The target is the putative homeobox protein PKNOX2-like from Penaeus, possibly just one domain of it: MNASLSASDSRRRTHQHPREAIEVLTAWLTEHRDHPYPDDDQKASLVRRTGLSTQQVGHWFTNARRRLLPKLRADLTKE

The starting binder is a nanobody, numbered sequentially along its chain: QVQLQESGGGLVMTGGSLRLSCAVSGRTSGIYSMAWFRQAPGKEREFVSGMILILETTYSADSVKDRFTISRDKTKNTVYLQMNSLKPEDTAVYYCAAARTFFRSRLKNPATINYWGQGTQVTVSS

All structures and binding effects here are computed predictions, and none is an experimental finding.

## Step 1: position 29

What happens to predicted binding if we go with S29→Y in the binder's CDR1? It stays roughly unchanged. The serine only grazes the target's K78 and E79. Tyrosine reaches further, hydrogen-bonding to the target's R33, resting against L76 and E79, and making a backbone hydrogen bond to E79. These extra contacts bring no clear gain, so the starting design remains the template, the best design so far and the basis for the next step.

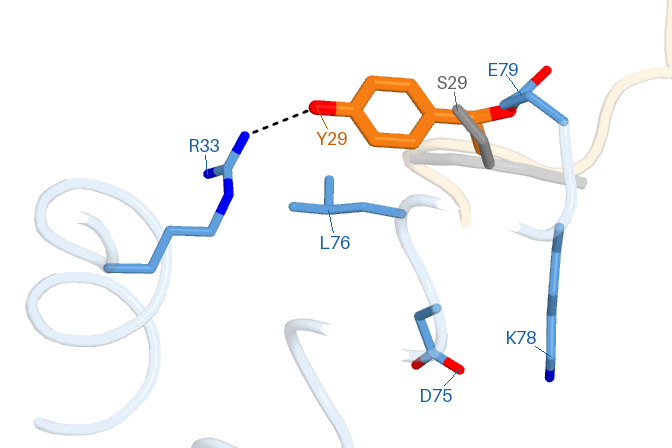
S29→Y, with the old side chain in gray, the new one in orange, and the target's R33, D75, L76, K78 and E79 in blue. In every panel, a dashed line is a polar contact in that particular model; some don't hold up in repeat predictions, and the text doesn't count them.

## Step 2: position 32

Is the Y32→F variant predicted to be a poorer binder than the template? No, an equivalent one. This CDR1 tyrosine lies against the target's T30, and phenylalanine keeps that contact while adding the target's L76. The hydroxyl therefore seems dispensable. The template keeps Y32.

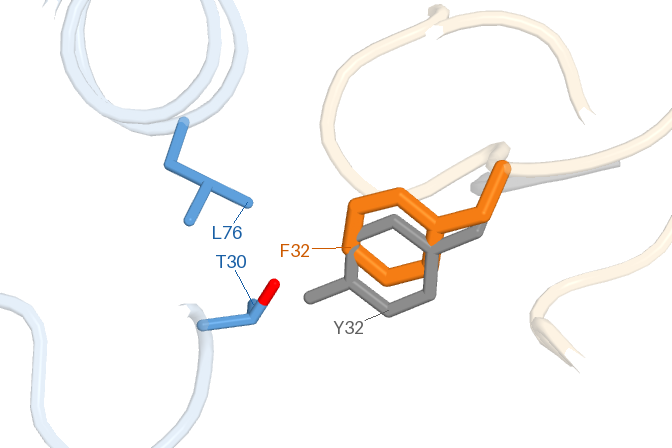
Y32→F beside the target's T30 and L76.

## Step 3: positions 55, 102 and 104

Does L55→K/F102→K/R104→N make the binder less effective in the model? Yes, far less, and it is not kept. In the template, L55 of CDR2 sits on the target's I22 and T26. In CDR3, F102 covers the target's T26, A27 and T30, while R104 forms a salt bridge with its E23. The variant cannot be placed reliably on the target. Putting two charges where nonpolar side chains meet a helix is plausibly costly, but we cannot divide the blame among three substitutions.

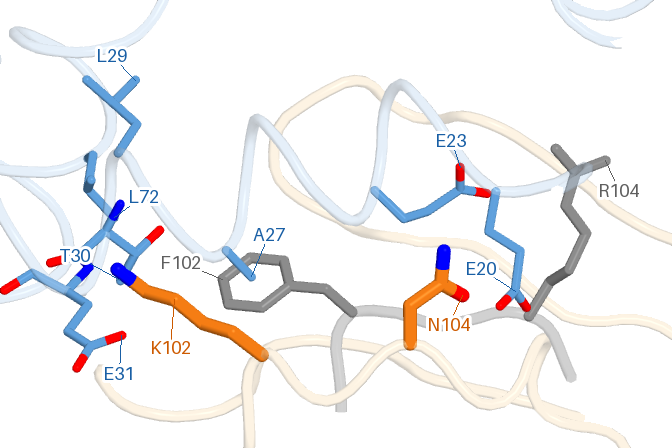
F102→K/R104→N, laid onto the template's pose, near the target's E20, E23, A27 and T30.

## Step 4: position 104

Would you expect R104→Y to bind more tightly or more loosely than the template? More tightly, the model says. The arginine's salt bridge with the target's E23 gives way to a glancing contact, and the salt bridge between the binder's R27 and the target's E79 also disappears. The contacts do not explain the gain, though evidently these charge pairs are not essential. The Y104 variant becomes the template.

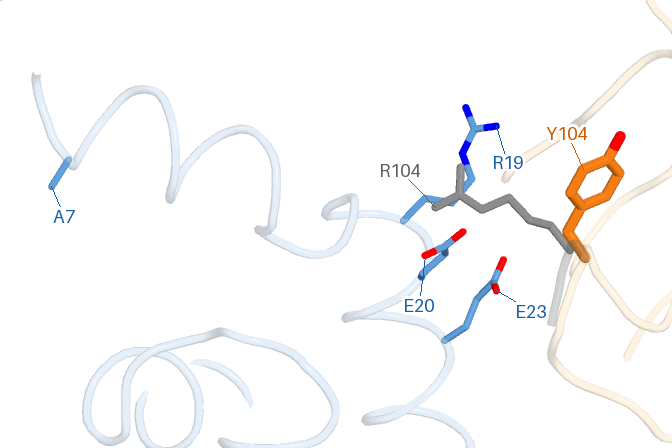
R104→Y with the target's R19, E20 and E23.

## Step 5: position 52

What does I52→G do to predicted binding? It weakens it greatly. This CDR2 isoleucine only brushes the target's E23, yet with glycine the model finds no dependable binding arrangement. Glycine removes the side chain and frees the backbone, so I52 may matter mainly by supporting the shape of its loop. It stays.

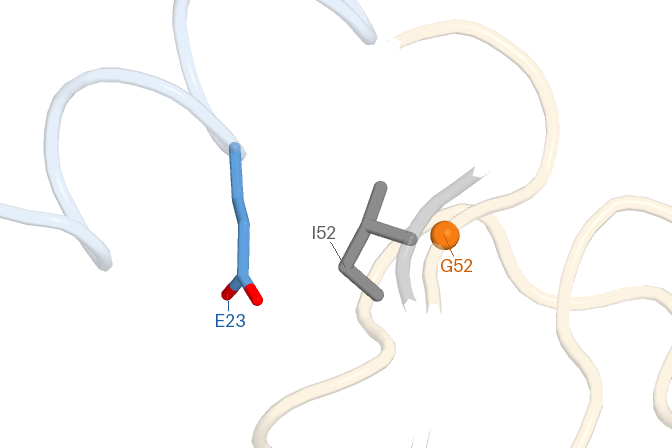
I52→G next to the target's E23.

## Step 6: position 54

Is I54→M a poorer binder in the prediction? No, it is about as good. The CDR2 isoleucine contacts the target's K71 and L72, whereas methionine contacts T26, L68 and L72. Elsewhere, the binder's R27 regains its salt bridge, L55 reaches the target's E23, and T58 makes a backbone hydrogen bond to the target's R19. This largely nonpolar patch appears to accept either hydrophobic shape, and the template retains I54.

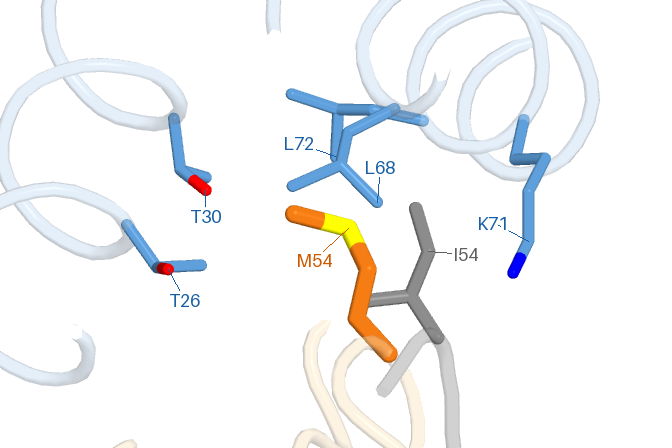
I54→M among the target's T26, L68, K71 and L72.

## Step 7: position 55

Does L55→Q render the binder less effective, as computed? Yes, by a wide margin. Leucine lies against the target's I22 and T26, and the glutamine variant has no trustworthy modelled position. The two side chains are not far apart in size, so polarity is the likely problem: an amide pays to leave water and gets little back from an isoleucine. L55 is retained.

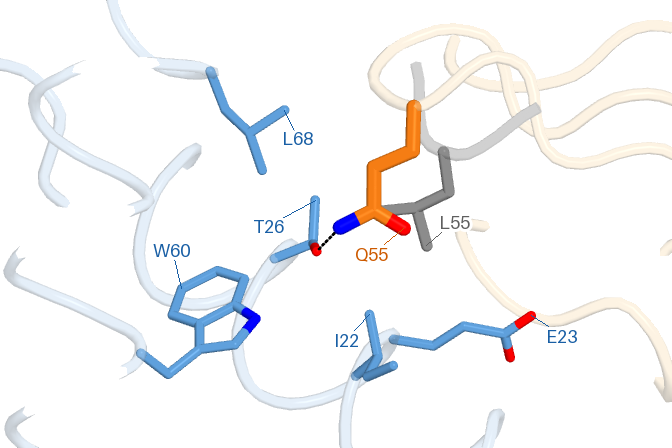
L55→Q with the target's I22, E23, T26, W60 and L68.

## Step 8: position 104 again

Does the model have Y104→F binding more tightly or more loosely? Neither; it binds about as well. Tyrosine is only just in contact with the target's E23, while phenylalanine leans on the target's R19. The hydroxyl is thus unlikely to account for the gain in step 4. The template keeps Y104.

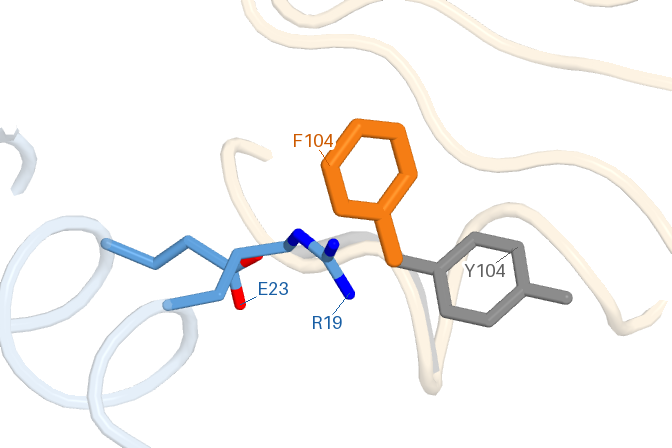
Y104→F near the target's R19 and E23.

## Step 9: positions 55, 102 and 103

What happens in the model if we go with L55→F/F102→L/F103→Y? Binding gets much weaker, and the template stands. These three binder residues share one target helix: L55 meets I22 and T26, F102 meets T26, A27 and T30, and F103 meets E23, V24 and A27. The variant yields no reliable complex. Although each substitution looks mild, together they may spoil the fit of shapes, and none can be singled out.

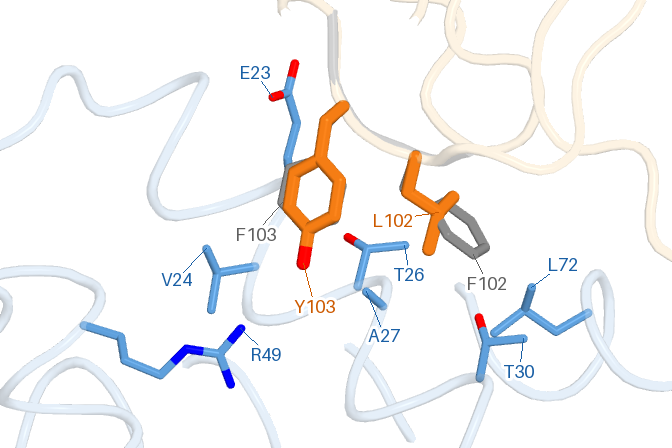
F102→L/F103→Y, laid onto the template's pose, by the target's E23, V24, T26, A27 and T30.

## Step 10: position 103

Is F103→N predicted to be a poorer binder? Yes, a far poorer one. The ring spans the target's E23, V24 and A27, but asparagine scarcely reaches E23. A new backbone hydrogen bond from the binder's T58 to the target's R19 does not compensate. A short polar side chain probably leaves too much nonpolar surface uncovered, and we stay with F103.

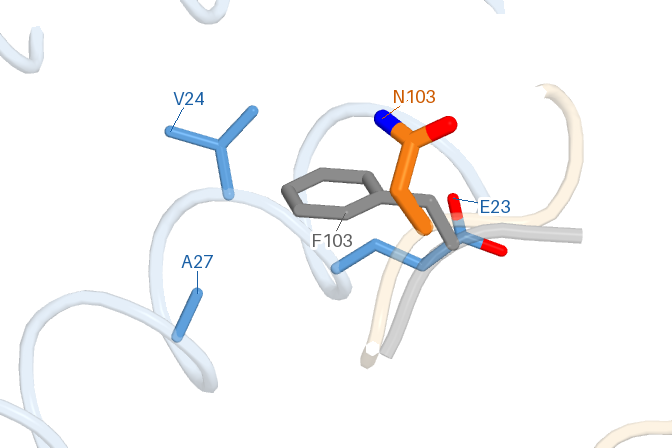
F103→N facing the target's E23, V24 and A27.

## Step 11: position 57

Does T57→Y make the binder less effective in the prediction? No, far more effective. This CDR2 threonine has no lasting contact with the target, whereas tyrosine lies across the target's R19, I22 and E23. The binder's L55 also gains contact with E23, and its T58 a backbone hydrogen bond to R19. Arginine and glutamate have nonpolar stems, so together with I22 they plausibly form a good bed for a ring. Y57 joins the template.

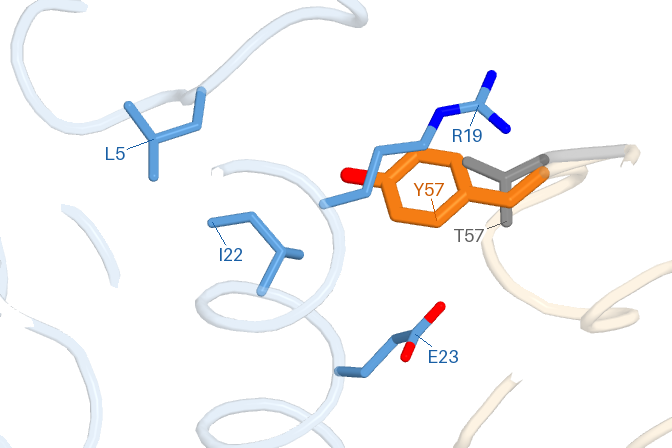
T57→Y with the target's L5, R19, I22 and E23.

## Step 12: positions 27, 59 and 104

Should we expect R27→H/Y59→Q/Y104→K to bind more tightly or more loosely? Much more loosely, by the prediction, so it is set aside. The template's R27 rests on the target's E79. Its Y59, in CDR2, lies against the target's R19 and hydrogen-bonds to E23, and its Y104 now makes a backbone hydrogen bond to E23. The variant's placement is too uncertain to read contacts from. Losing two rings around E23 is a plausible cause, but this step isolates neither.

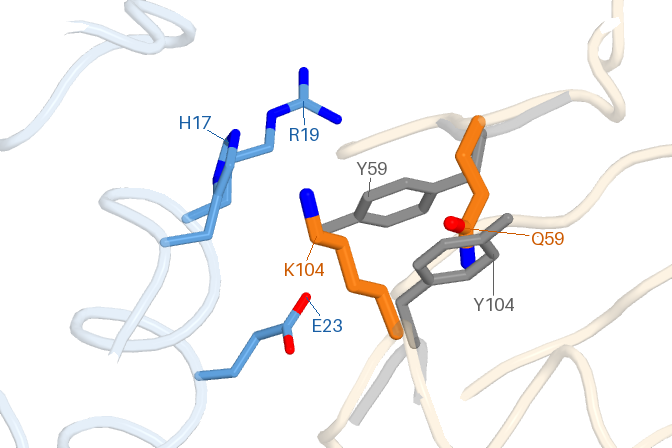
Y59→Q/Y104→K, laid onto the template's pose, near the target's H17, R19 and E23.

## Step 13: position 57 again

What becomes of predicted binding with Y57→E? It falls sharply. The ring that covers the target's R19, I22 and E23 is replaced by a negative charge close to E23, itself negative. The binder's L55 also loses touch with E23. Repulsion and lost packing probably both contribute, and Y57 stays.

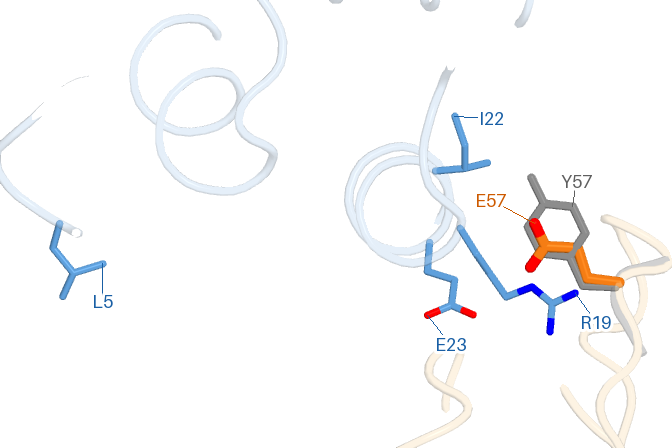
Y57→E beside the target's R19, I22 and E23.

## Step 14: positions 27, 30 and 57

Is R27→K/G30→N/Y57→R a poorer binder in the model? Yes, much poorer, and the template is unchanged. In CDR1, K27 lacks the arginine's contact with the target's E79, and position 30 makes no persistent contact either way. R57 touches the target's R19 but brings positive charge next to positive charge. Also lost are the contacts of the binder's L55, T58 and F103 with the target's E23, R19 and A27, respectively. R57 is not tested alone, but the result fits a site flanked by both charges that prefers a neutral ring.

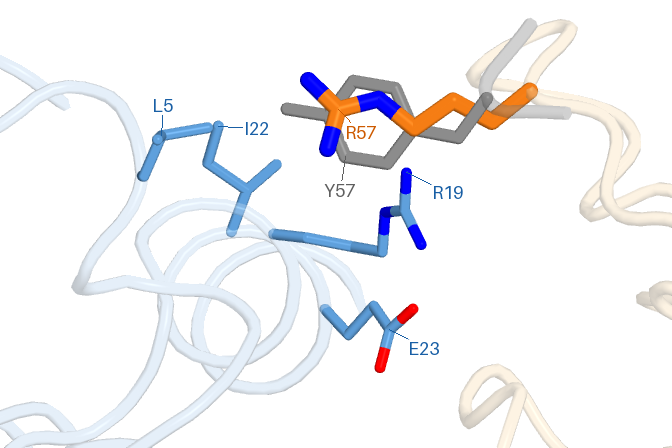
Y57→R beside the target's R19, I22 and E23.

## Step 15: position 59

Does Y59→W render the binder less effective, as modelled? Yes, far less. Tyrosine both leans on the target's R19 and hydrogen-bonds to its E23, and with tryptophan no convincing complex emerges. The bulkier ring may not fit, and it cannot put a hydrogen-bond donor where the hydroxyl sits. We keep Y59.

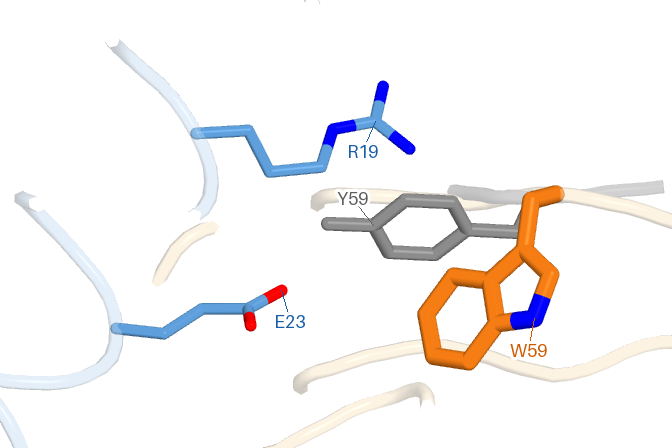
Y59→W with the target's R19 and E23.

## Step 16: position 59 again

Is Y59→Q alone computed to bind more tightly or more loosely? Far more loosely. Glutamine hardly reaches the target's R19 and makes no hydrogen bond to E23, and the binder's Y104 loses its backbone hydrogen bond to E23 too. This substitution could by itself account for step 12. Since neither a larger ring nor a flexible amide will do, the site seems to need tyrosine's particular geometry, and Y59 remains.

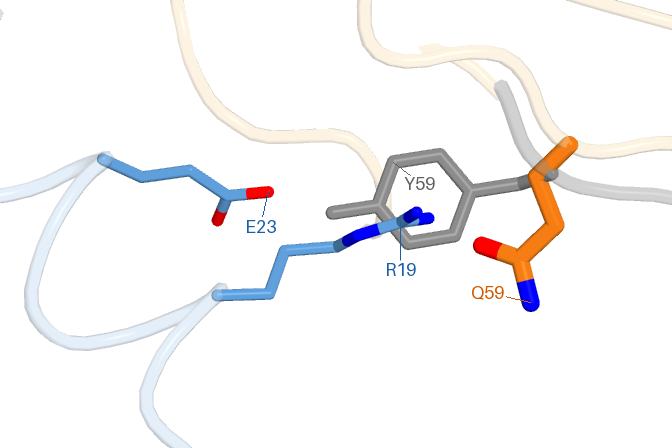
Y59→Q with the target's R19 and E23.

## Step 17: positions 32, 102 and 103

What happens to predicted binding if we go with Y32→L/F102→H/F103→L? It improves, and this variant becomes the template. L32 gives up the target's T30 and only skims L76. H102 keeps the phenylalanine's packing on the target's T26 and A27 and turns the T30 contact into a hydrogen bond. L103 still covers the target's E23 and V24, though not A27.

Elsewhere, the binder's T28 gains hydrogen bonds to the target's D75 and T77, and its S29 a backbone hydrogen bond to D75, while L55 leaves the target's T26. Histidine suits a threonine neighbor, being both flat and polar, but the credit belongs to the three substitutions together.

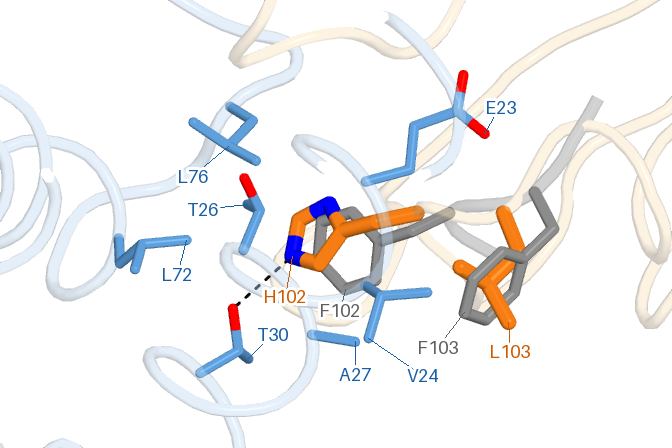
F102→H/F103→L with the target's E23, V24, T26, A27 and T30.

## Step 18: position 103 again

Is L103→A predicted to be a poorer binder? Yes, by a long way. Leucine packs against the target's E23 and V24, while alanine just grazes E23. The binder shifts, and its T28 loses its hold on the target's D75 and T77. Taken with step 10, this suggests that position 103 needs hydrophobic bulk, which may also steady distant contacts. L103 stays.

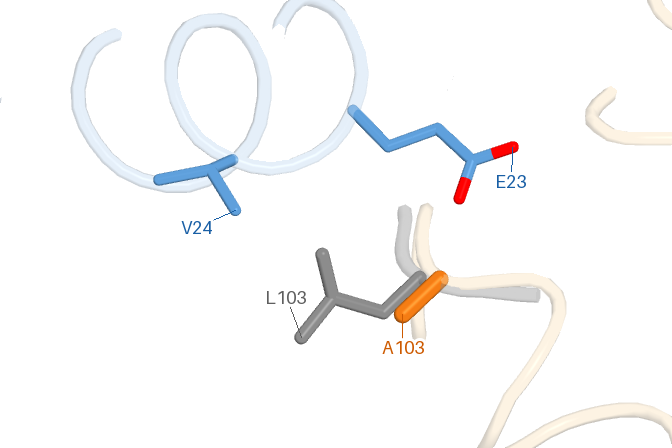
L103→A facing the target's E23 and V24.

## Step 19: positions 31, 102 and 104

Does I31→N/H102→Q/Y104→A make the binder less effective in the model? Yes, less effective, so it is not carried forward. In CDR1, I31 rests on the target's T77, but N31 meets T30 instead. Q102 keeps the target's T26 and A27 without the hydrogen bond to T30, and A104 preserves the backbone hydrogen bond to E23, which needs no side chain.

The binder again shifts. Its I52 and L55 gain contacts with the target's E23 and T26, while its T28 and L53 lose the target's T77 and L76. A looser grip on that target loop may contribute, though no substitution is isolated.

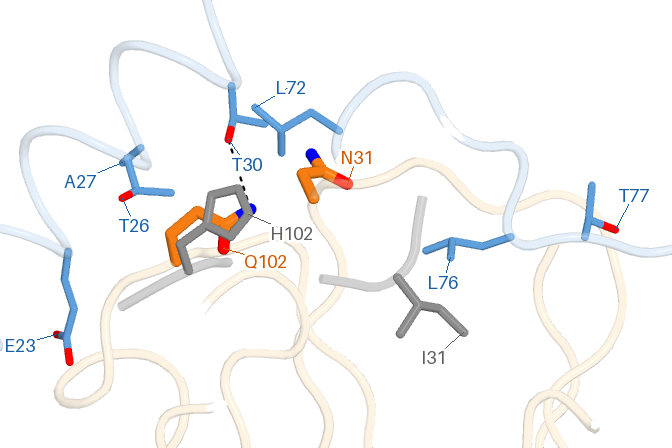
I31→N/H102→Q near the target's T26, A27, T30, L76 and T77.

## What the predictions favor

The best design overall comes from step 17 and carries Y32→L/T57→Y/F102→H/F103→L/R104→Y. It is predicted to bind far better than the starting design, with a confidently modelled interface.

Its sequence is: QVQLQESGGGLVMTGGSLRLSCAVSGRTSGILSMAWFRQAPGKEREFVSGMILILEYTYSADSVKDRFTISRDKTKNTVYLQMNSLKPEDTAVYYCAAARTHLYSRLKNPATINYWGQGTQVTVSS

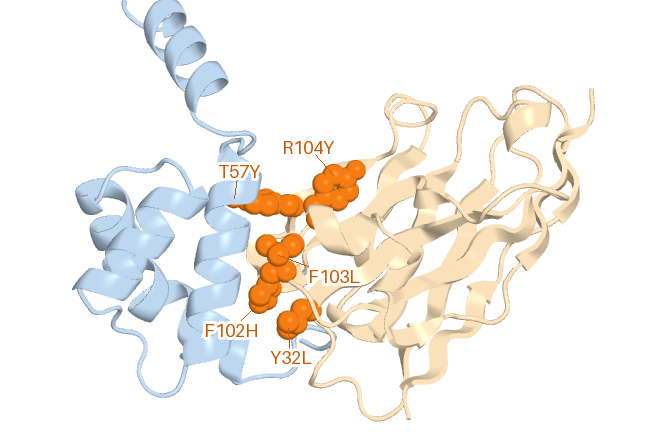
The final complex, with the target in pale blue, the binder in pale orange, and side chains that differ from the start as orange spheres.

So what does this target want? The predictions chiefly favor close coverage of its helix from R19 to T30. In the binder's CDR2, that means a nonpolar leucine at 55, a neutral ring at 57, and tyrosine at 59 to pair with the target's E23, with I52 probably supporting the loop. In CDR3, they favor a ring at 102, where histidine can bond to the target's T30, a sizeable hydrophobic side chain at 103, and either tyrosine or phenylalanine over arginine at 104.

A second group of contacts holds the target's L68 to E79. Binder position 54 accepts isoleucine or methionine there, while T28, S29, I31, L53 and the framework residues R72, K74 and N77 engage the target's loop from D75 to E79, though most of these are never varied alone.

The predictions argue against charge at binder position 57, a polar side chain at 55, a small one at 52 or 103, and replacing Y59. Above all, the charged R19 and E23 of the target seem better served by neutral packing and well-placed hydrogen bonds than by opposite charges.